# Design review: a nanobody against a DUF3168 domain-containing protein from Lactobacillales

The target is a DUF3168 domain-containing protein from Lactobacillales, possibly one domain of a longer protein: MIKPSITQELYDTIYFNLEKMCYTVYEKLPEEEVPYPFIVMGPIHKRHRNLKTAIGVICDVDIDVWGDSESRFSVDSIIDEIDSVTRINTDSWKFIKRINESDCQILHDNSTDHDLLHGVMSLVFESR

The binder is a nanobody, numbered here sequentially along the chain rather than by an antibody scheme; its starting sequence: EVQLVESGGGLVQAGGSLRLSCVASGITDEPIVQAWYRQPPGNERDWVATIRKYGTEYADSVKGRFTVSRDNAKNTLYLQMNSLEPEDTATYYCWDFQESIWGQGTLVTVSS

Computed backbone of the complex, before any changes:
């Protein structure tokens, strides 16, 4: 009886949902130069909720969206689509996005020789 | 709870046409990204077409033959399938990105 963990189910479901949206998704920042835009999914962090009345699992999902100055289908559009998510239904779990604890922003990254756009998404999901 | 229900499948001769529908029920904000997938007998689900706010995208195998469209007033996603071929035989599923849900599927069988 081998089942993926709750975090593995969530990770896999989000990853494949992003691919279904025809986005290029990586599990870590690629070592070689790749076309913009692309998405990097960070690890899922599970938290226990200290609740008197309910057992809840909170999962933090970090998503990075990278683009260059010429990415016309911009980092902004990708973020808007991902931010529109309200629920994630995995094989075993229903997750609801906690809007008030989720955040996204676009940063201008000048740490390389090129001007880059870096969408930083911190999404929080609760299992019910 | 949001549910997706496909309809319009059936038996059709090669060269024929069908229009599939996917009706969303429940409380849903205006959809942003929705797609059609198909699962041929004994195979994995394959992507067919995606409709998003600013456009549509198609798998190479269906370009020029299939058209995805959406009527937001009816909460309905459509797939118009023309020039059907036997390899189009599959169970067709709709998918909604925001709700992360699949429909139950509708079977399309294309005979020679």
């Amino acid at each position: 009886m081998i089942k993926p963990s709750i975090t593995q189910e969530l990770y896999d479901t989000i990853y494949f949902n992003l691919e279904k949206m025809c986005y290029t998704v990586y599990e870590k920042l690629p070592e070689e130069e790749v076309p913009y835009p692309f998405i990097v999914m960070g690890p899922i962090h599970k938290r226990h909720r200290n609740l008197k009345t309910a057992i809840g699992v909170i999962c933090d999902v970090d998503i990075d969206v990278w683009g260059d100055s010429e990415s016309r289908f911009s980092v902004d559009s990708i973020i808007d689509e991902i931010d529109s998510v309200t629920r994630i239904n995995t094989d075993s779990w229903k997750f609801i996005k906690r809007i008030n604890e989720s955040d996204c922003q676009i940063l201008h990254d000048n740490s390389t020789d090129h001007d880059l756009l870096h969408g930083v998404m911190s999404l929080v999901f609760e299992s019910r | 709870e949001v549910q997706l229900v496909e309809s319009g499948g059936g038996l059709v001769q090669a060269g024929g046409s069908l229009r599939l529908s996917c009706v969303a029920s429940g409380i849903t904000d205006e959809p942003i990204v929705q797609a059609w997938y198909r699962q041929p007998p004994g195979n994995e689900r394959d992507w067919v077409a995606t409709i998003r706010k600013y456009g549509t995208e198609y798998a190479d195998s269906v370009k020029g033959r299939f058209t995805v469209s959406r009527d937001n007033a009816k909460n309905t996603l459509y797939l118009q399938m023309n020039s059907l071929e036997p390899e189009d035989t599959a169970t067709y599923y709709c998918w909604d990105f925001q709700e992360s849900i699949w429909g139950q599927g509708t079977l399309v069988t294309v005979s020679s």

Every structure and outcome below was computed by a structural model, not measured, so each effect is a likely but unverified prediction.

1. The first mutant was Arg52→Tyr/Gln98→Tyr in the binder. Compared with the working design, it was predicted to give much looser binding. Arg52, in the second binding loop (CDR2), had paired its charge with target Glu81, packed against it, and hydrogen-bonded through its side chain to the backbone of Met21. Gln98, in CDR3, had packed on Ser84 and used its own backbone to hydrogen-bond with Thr86 and Arg87. The model reached no trustworthy arrangement for the mutant, so the new contacts are unknown. Tyrosine cannot replace arginine's positive charge beside Glu81, which may have contributed, but the two edits were not separated. The starting design stayed in place.

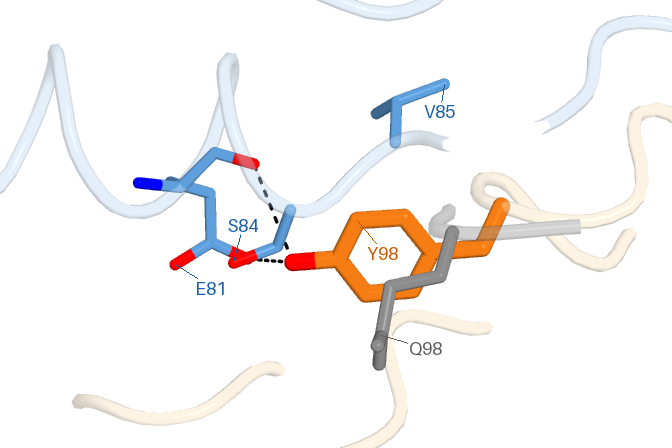
Gln98→Tyr in the binder, with the old side chain in gray, the new one in orange, and target residues Glu81, Ser84 and Val85 in blue. In every panel, a dashed line is a polar contact in that particular model; the discussion ignores those that don't recur across predictions.

2. The next mutant was Arg52→Ala/Ser100→Asp. The thing to know about this pair is that it was predicted to strengthen the interaction with the target, by a plain margin. Ala52 in CDR2 made only slight contact with Glu81, giving up arginine's salt bridge and its hydrogen bond to Met21. At position 100 in CDR3, serine had hydrogen-bonded to Asn17 and packed on Ile88. Aspartate kept both contacts and added two hydrogen bonds with Asn89, one from its own backbone and one from its side chain to the target's backbone. Aspartate's stronger hydrogen-bonding capacity may have outweighed what Arg52 gave up, though the pair was tested only together. Both edits were carried forward.

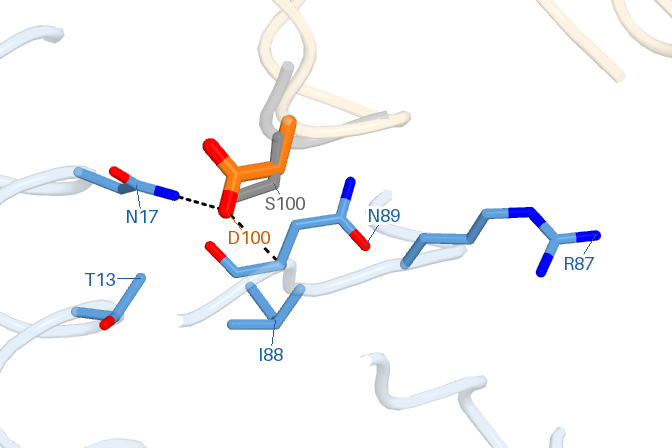
Ser100→Asp in the binder, shown with target residues Thr13, Asn17, Arg87, Ile88 and Asn89.

3. The following mutant was Val33→Gly, a single edit in CDR1. Its predicted binding outlook was positive, by a large margin. Val33 had packed on Met21 and Glu81, and Gly33 only grazed them. Elsewhere, Asp29 gained a salt bridge with Arg87, Ile32 packed on Val85, and the Thr50 side chain hydrogen-bonded to the backbone of Met21. There were costs too: Phe97 lost its packing on Ile82, and Gln98 lost its packing on Ser84 and its paired backbone hydrogen bonds with Thr86. A plausible reading is that removing the side chain gave neighboring residues room to settle closer to the target. Gly33 joined the working design.

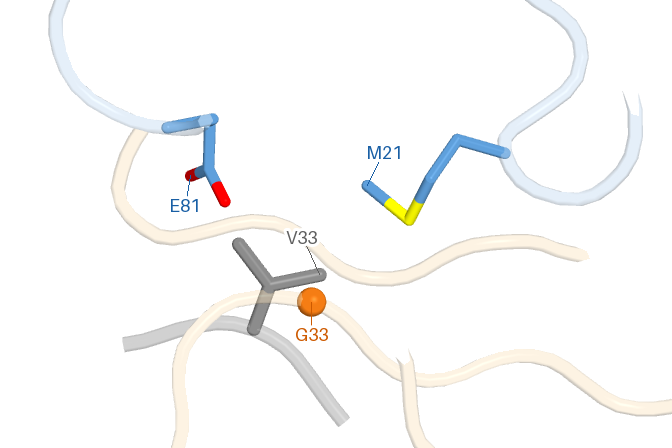
Val33→Gly in the binder, shown with target residues Met21 and Glu81.

4. Next came Tyr54→Glu/Asp100→Glu. The predicted outcome for engagement of the target was a large loss. Tyr54, in CDR2, had packed on Phe73, Ser77 and Asp80. Asp100, in CDR3, had packed on and hydrogen-bonded to Asn17, and had formed a salt bridge with Lys20. The model could not place the mutant with confidence, so no replacement contacts can be described. Glu54 would put a negative charge near Asp80, and that repulsion may have hurt; Glu100 keeps aspartate's charge on a longer side chain. The result does not show which edit mattered more, and the working design was unchanged.

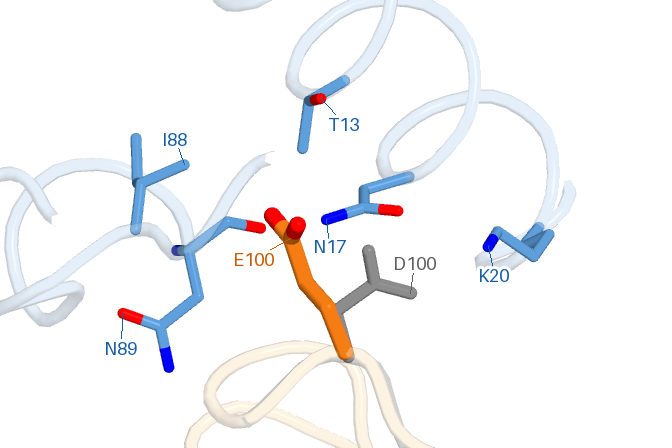
Asp100→Glu in the binder, laid onto the earlier design's pose, with target residues Thr13, Asn17, Lys20, Ile88 and Asn89.

5. The next mutant was Gly33→Lys/Tyr54→Trp. Predicted affinity for the target was greatly reduced. Gly33 had made only light contact with Met21 and Glu81, while Tyr54 had rested on Phe73, Ser77 and Asp80. Once again the model offered no dependable binding arrangement, leaving the fate of those contacts open. Both replacements are larger than the residues they displaced, so crowding is a reasonable suspicion. Lysine's charge could in principle have suited Glu81, but any such benefit did not rescue the pair. Gly33 and Tyr54 were kept.

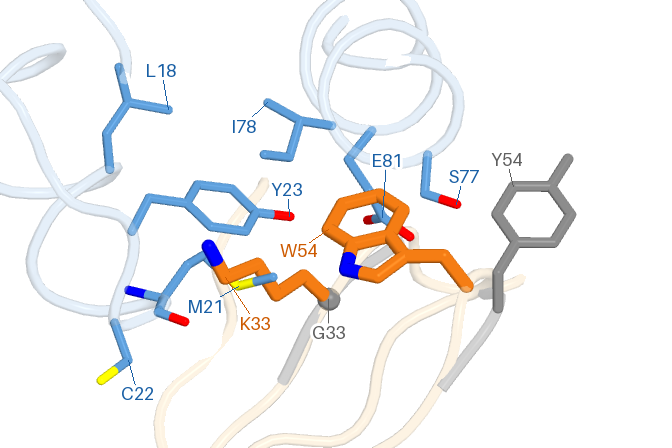
Tyr54→Trp and Gly33→Lys in the binder, laid onto the earlier design's pose, with target residues Leu18, Met21, Cys22, Tyr23, Ser77, Ile78 and Glu81.

6. Then came Gly33→Arg/Phe97→Leu. With both edits in place, binding was predicted to fall, by a plain margin. Arg33 packed on Met21, hydrogen-bonded to Tyr23 and formed a salt bridge with Glu81, all new for a position that had held glycine. Phe97, in CDR3, had reached Asn17, Leu18, Met21, Glu81 and Val85; Leu97 kept only Met21 and Val85. Tyr37 also lost its packing on Lys20, and Thr50 lost both its packing on Met21 and its hydrogen bond to that residue's backbone. The smaller, non-aromatic leucine probably covered less of the target, though Arg33 may also have disturbed its neighbors. The working design stood.

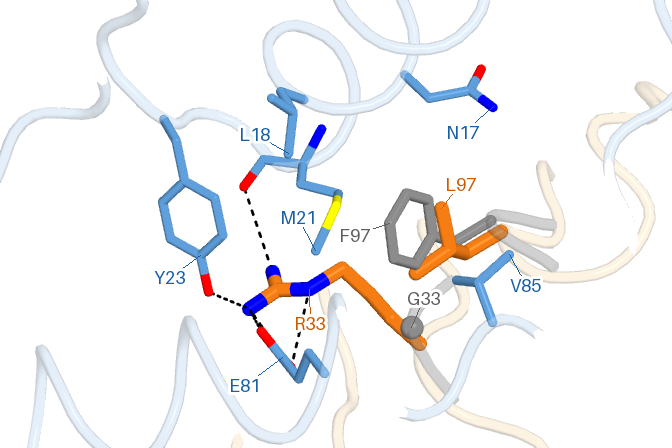
Phe97→Leu and Gly33→Arg in the binder, shown with target residues Asn17, Leu18, Met21, Tyr23, Glu81 and Val85.

7. The next mutant was Thr50→Phe, alone. Compared with the working design, it was predicted to produce far looser binding. Thr50 sits in CDR2, where it had packed on Met21 and used its side chain to hydrogen-bond to that residue's backbone. Phe50 packed on both Met21 and Cys22, but the hydrogen bond was gone. Phenylalanine has no polar side-chain group with which to replace it, a likely part of the cost. Here, added greasy contact did not compensate in the prediction. Thr50 was retained.

8. Lys53→Arg followed, also in CDR2. The thing to know about this edit is that it was predicted to leave the interaction with the target about as strong as before. Lys53 had formed a salt bridge with Asp80, a hydrogen bond to Ser84, and a hydrogen bond from its own backbone to Glu81. Arg53 kept the first two and lost the third. Nearby, Tyr54 gained packing on Glu81 while Ala52 lost it. Both side chains are positively charged, which fits the preserved pairing with Asp80. With no gain to justify a change, Lys53 remained in the working design.

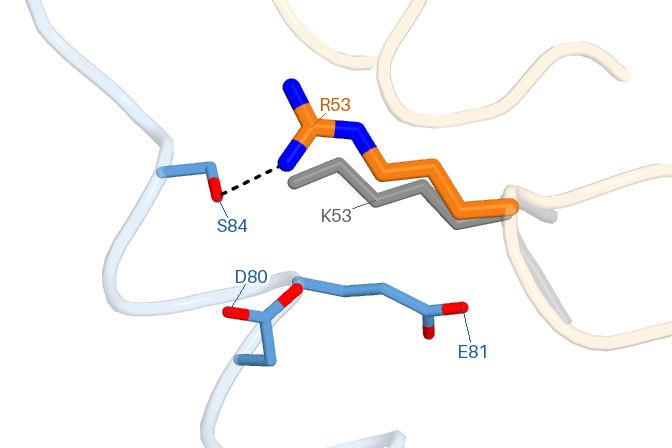
Lys53→Arg in the binder, shown with target residues Asp80, Glu81 and Ser84.

9. The next mutant was Thr50→Tyr/Phe97→Ile. Its predicted binding outlook was strongly negative. Tyr50 still packed on Met21 but lost threonine's hydrogen bond to the Met21 backbone. Ile97 touched only Met21 and Val85, where Phe97 had also covered Asn17, Leu18 and Glu81. Further losses were Ala52's packing on Glu81, Lys53's backbone hydrogen bond to Glu81, and Asp100's packing on Asn17. Isoleucine is smaller than phenylalanine and not aromatic, so reduced coverage is one likely factor. The pair does not divide the blame between positions 50 and 97, and neither edit was kept.

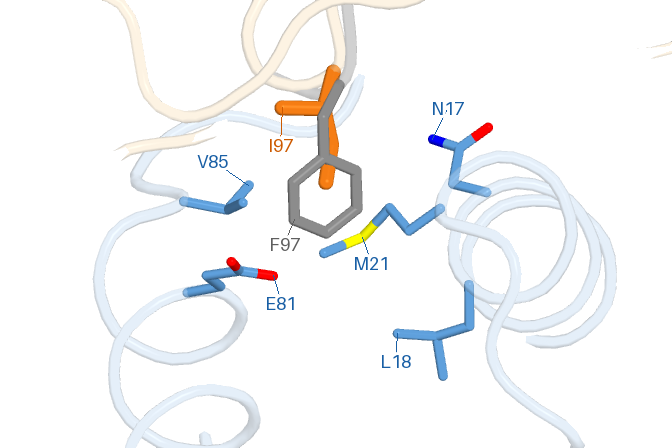
Phe97→Ile in the binder, shown with target residues Asn17, Leu18, Met21, Glu81 and Val85.

10. Next was Gly33→Ile/Phe97→Val. The predicted outcome for engagement of the target was a large loss. Before the edits, Gly33 lay lightly against Met21 and Glu81, and Phe97 spread across Asn17, Leu18, Met21, Glu81 and Val85. The model gave no reliable pose for the mutant, so its actual contacts cannot be compared. The pair added bulk at position 33 and removed it at position 97, and either size change could have upset the fit. The working design kept Gly33 and Phe97.

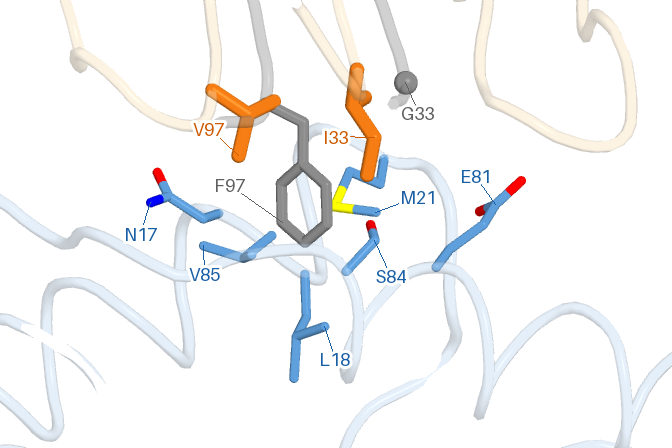
Phe97→Val and Gly33→Ile in the binder, shown with target residues Asn17, Leu18, Met21, Glu81, Ser84 and Val85.

11. The following mutant was Ile32→Arg/Gly33→Val, both in CDR1. Predicted affinity for the target was greatly reduced. Ile32 had packed on Glu81, Ser84 and Val85; Arg32 held no lasting contact with the target. Val33 regained packing on Met21 and Glu81, yet the surroundings lost three hydrogen bonds: Thr50's side chain to the Met21 backbone, Lys53's backbone to Glu81, and Gln98's side chain to the Thr86 backbone. Replacing a greasy residue with a charged one that found no partner may explain part of the loss. Val33's return may explain some as well. Both edits were dropped.

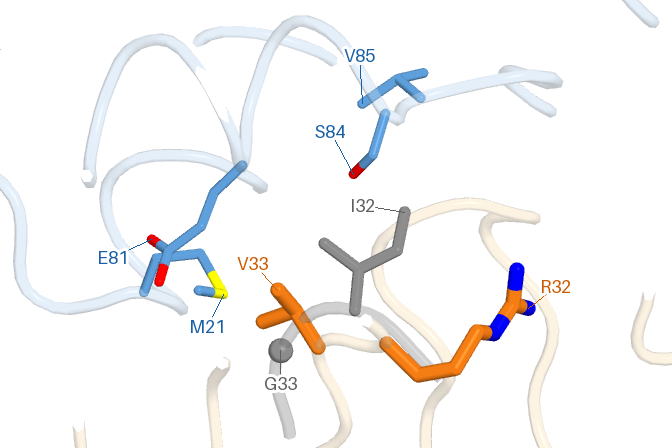
Gly33→Val and Ile32→Arg in the binder, shown with target residues Met21, Glu81, Ser84 and Val85.

12. Then came Lys53→Pro/Asp100→Asn. With both edits in place, binding was predicted to stay about level. Pro53 had no stable contact with the target, giving up lysine's links to Asp80, Glu81 and Ser84. Asn100 still packed on Asn17 but lost aspartate's hydrogen bond there and its salt bridge with Lys20. Tyr54 also lost packing on Phe73. In return, Phe97 gained packing on Ile88 and a backbone hydrogen bond to Asn17, while Gln98 gained paired backbone hydrogen bonds with Asn89. Those gains may have offset the lost polar contacts. Lys53 and Asp100 stayed in the working design.

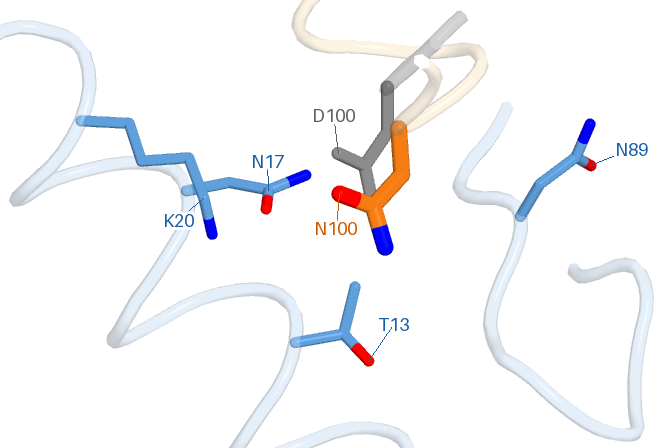
Asp100→Asn in the binder, shown with target residues Thr13, Asn17, Lys20 and Asn89.

13. The next mutant was Ile32→His/Tyr54→Leu. Compared with the working design, it was predicted to produce tighter binding, by a plain margin. His32 packed only on Ser84, less than Ile32 had covered. Leu54 packed on Tyr23, Phe73, Ser74, Ser77 and Ile78, a broader set than Tyr54's Phe73, Ser77 and Asp80. The Thr50 side chain shifted its hydrogen bond from the backbone of Met21 to that of Lys20, Lys53 packed on Asp80, and Glu57 packed on Cys22. Asp29's salt bridge with Arg87 and Tyr37's hydrogen bond to the Lys20 backbone were lost. Leucine's greasy side chain plausibly suits Phe73 and Ile78, but His32 came with it and its share is unknown. Both edits were carried forward.

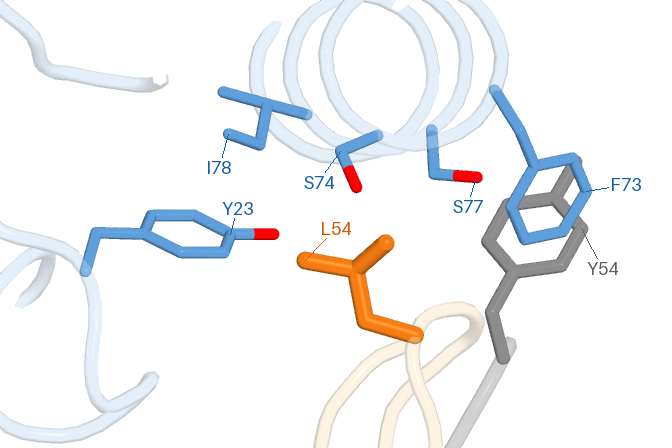
Tyr54→Leu in the binder, with the old binder laid onto the new pose and target residues Tyr23, Phe73, Ser74, Ser77 and Ile78.

14. Glu99→Leu/Asp100→Asn followed, both in CDR3. The thing to know about this pair is that it was predicted to weaken the interaction with the target greatly. Glu99 had formed a salt bridge with Arg87, a hydrogen bond to Thr86 and a backbone hydrogen bond to Asn89; Leu99 merely brushed Asn89. Asn100 kept a side-chain hydrogen bond to the Asn89 backbone and packed on Asn17, but lost aspartate's hydrogen bond to Asn17, its backbone bond to Asn89 and its packing on Ile88. Leucine's lack of charge, with no useful contact in exchange, is a likely contributor. The working design was unchanged.

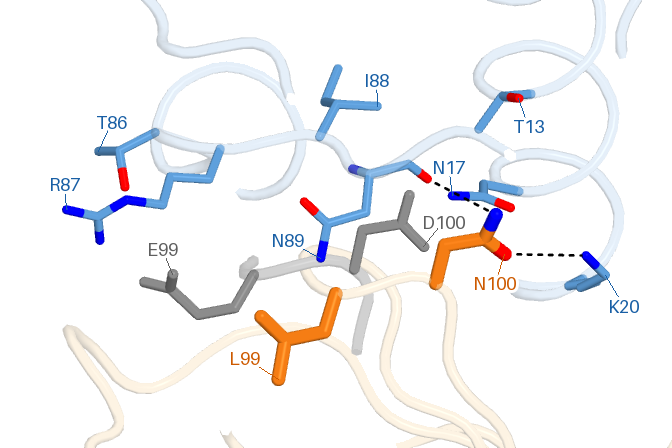
Asp100→Asn and Glu99→Leu in the binder, shown with target residues Thr13, Asn17, Lys20, Thr86, Arg87, Ile88 and Asn89.

15. The next mutant was Thr50→Ser/Asp100→Leu. Its predicted binding outlook was strongly negative. Thr50 had packed on Met21 and Cys22 and hydrogen-bonded to the Lys20 backbone; Ser50 only skimmed Lys20 and Met21. Leu100 packed on Asn17, Val85 and Ile88, but aspartate's hydrogen bonds with Asn17 and Asn89 disappeared. Packing was also lost between Lys53 and Glu81, Leu54 and Tyr23, and Glu57 and Cys22, while Gln98 gained packing on Ser84. Leucine's nonpolar side chain cannot replace aspartate's hydrogen bonds, a probable part of the loss. Thr50 and Asp100 were kept.

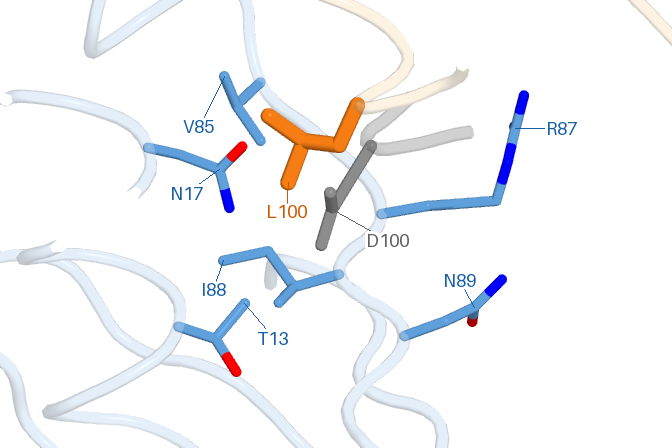
Asp100→Leu in the binder, shown with target residues Thr13, Asn17, Val85, Arg87, Ile88 and Asn89.

16. Then came Glu99→Phe on its own. The predicted outcome for engagement of the target was essentially no change. Phe99 gave up glutamate's salt bridge with Arg87 and its hydrogen bonds to Thr86 and Asn89, but packed on Thr86 and Arg87 instead. Gln98 gained packing on Ser84 while losing its packing on Thr86 and its backbone hydrogen bond to that residue; Lys53 lost packing on Asp80. The large aromatic ring's packing may have made up for the missing charge. Glu99 stayed, since the swap offered no clear advantage.

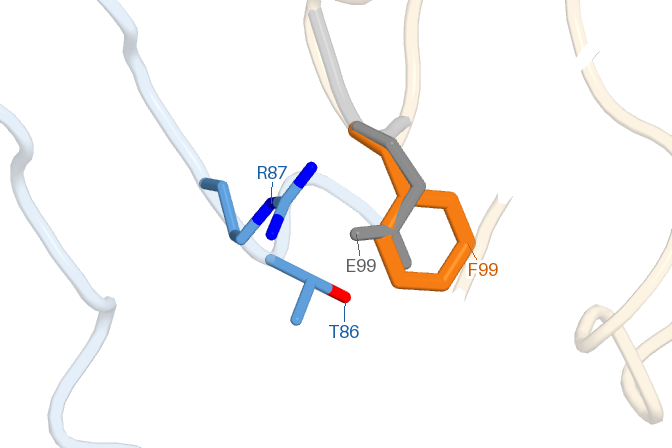
Glu99→Phe in the binder, shown with target residues Thr86 and Arg87.

17. Next was Leu54→Ile/Trp95→His. Predicted affinity for the target was greatly reduced. Ile54 still packed on Tyr23, Ser74 and Ile78 but no longer on Phe73 or Ser77. Trp95, in CDR3, had covered Asn17, Lys20 and Met21, whereas His95 kept no steady hold on the target. Phe97 also lost its packing on Leu18, Glu81 and Ile82. Histidine is smaller and more polar than tryptophan, so it may have left this area poorly filled. Because position 54 changed too, the full loss cannot be assigned to Trp95. Neither edit was adopted.

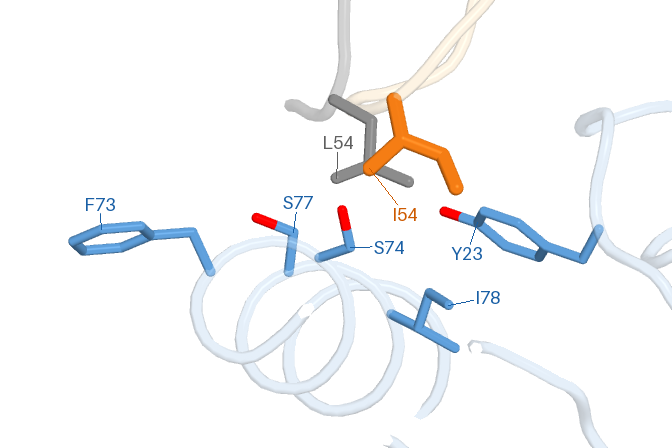
Leu54→Ile in the binder, shown with target residues Tyr23, Phe73, Ser74, Ser77 and Ile78.

18. The following mutant was Asp100→Ser, alone. With this edit in place, binding was predicted to fall by a large margin. Ser100 nevertheless kept every kind of contact aspartate had made: the hydrogen bond to Asn17, packing on Ile88, and both hydrogen bonds with Asn89. The visible losses lay in CDR2, where Lys53 lost its salt bridge with Asp80 and Leu54 lost packing on Phe73. These contacts do not clearly explain so large a drop, particularly as losing Lys53's salt bridge had been tolerated in an earlier pair. Asp100 was retained.

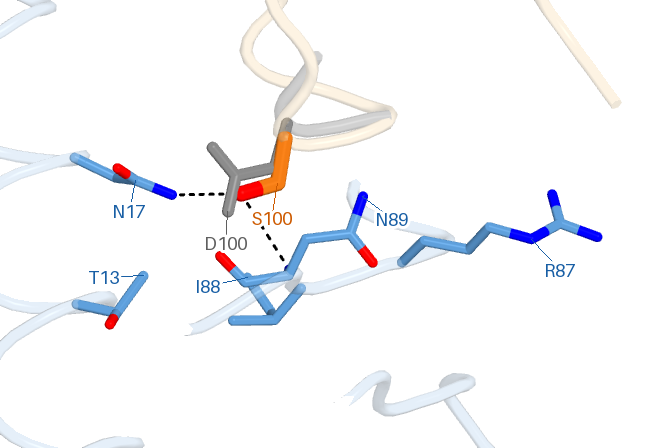
Asp100→Ser in the binder, shown with target residues Thr13, Asn17, Arg87, Ile88 and Asn89.

19. The next mutant was Ala52→His/Leu54→Val. Compared with the working design, it was predicted to produce far looser binding. His52 made only faint contact with Met21, Tyr23, Ser77 and Glu81. Val54 packed on Phe73 and Ser77, losing Tyr23, Ser74 and Ile78. Tyr37 gained a hydrogen bond to the Lys20 backbone, Gln98 packed on Ser84, and Asp100 formed a salt bridge with Lys20. Against these, Thr50 lost its hydrogen bond to the Lys20 backbone, Lys53 its packing on Glu81, and Glu57 its packing on Cys22. Valine's shorter side chain probably covered less of the target, though His52 may have added to the loss. The working design remained as it was.

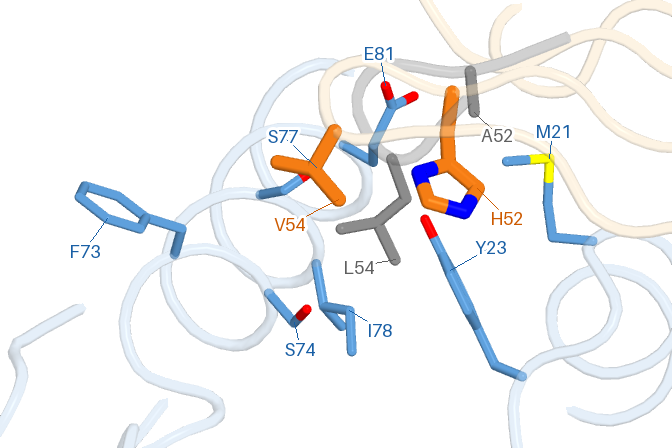
Leu54→Val and Ala52→His in the binder, shown with target residues Met21, Tyr23, Phe73, Ser74, Ser77, Ile78 and Glu81.

The best design overall was the mutant from paragraph 13, predicted to bind far better than the starting nanobody. It carries Ile32→His, Val33→Gly, Arg52→Ala, Tyr54→Leu and Ser100→Asp: EVQLVESGGGLVQAGGSLRLSCVASGITDEPHGQAWYRQPPGNERDWVATIAKLGTEYADSVKGRFTVSRDNAKNTLYLQMNSLEPEDTATYYCWDFQEDIWGQGTLVTVSS

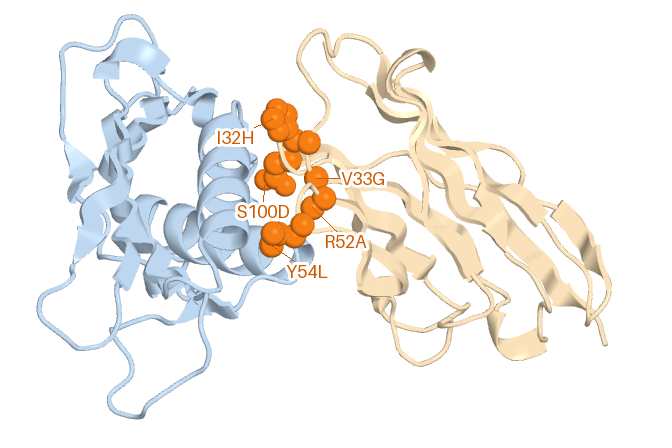
The whole final complex, with the target in pale blue, the binder in pale orange, and the side chains that differ from the start as orange spheres.

What this target wants, as far as the predictions can say, is a close fit along its helices combined with hydrogen bonds to the strand at Arg87 to Asn89. In CDR1, they favor glycine at position 33. Replacing valine there was a large gain on its own, and every later side chain tried at that position arrived in a losing pair. Position 32 is less settled: histidine came in with a winning partner, and arginine failed alongside Val33.

In CDR2, the predictions favor threonine at 50, small enough to fit and polar enough to hydrogen-bond to the target's backbone. Phenylalanine failed there alone; tyrosine and serine failed in pairs. Leucine looks best at 54, against Tyr23, Phe73 and Ile78, though its gain and the losses of its replacements all came in combinations. Alanine at 52 is acceptable, but its own contribution was never isolated. Position 53 appears forgiving: arginine matched lysine, and proline was tolerated together with Asn100.

In CDR3, a broad aromatic residue at 97 is favored over leucine, isoleucine or valine, with the caution that each was tested beside another edit. Trp95 seems worth keeping for its cover of Asn17, Lys20 and Met21, on similarly shared evidence. Aspartate at 100 is clearly preferred to serine in the final setting, although the contacts do not say why, and asparagine was tolerated in one pair but not in another. At 99, either a charge to meet Arg87 or an aromatic ring to pack on it appears workable; leucine offered neither and lost in its pair.

The predictions therefore advise against adding bulk at 33 or 50, trimming the greasy contacts at 54 and 97, or giving up polar contacts without something to replace them. They also advise against judging an edit by its new contacts alone: Arg33 and Phe50 both gained some, and both mutants were still predicted to bind less well.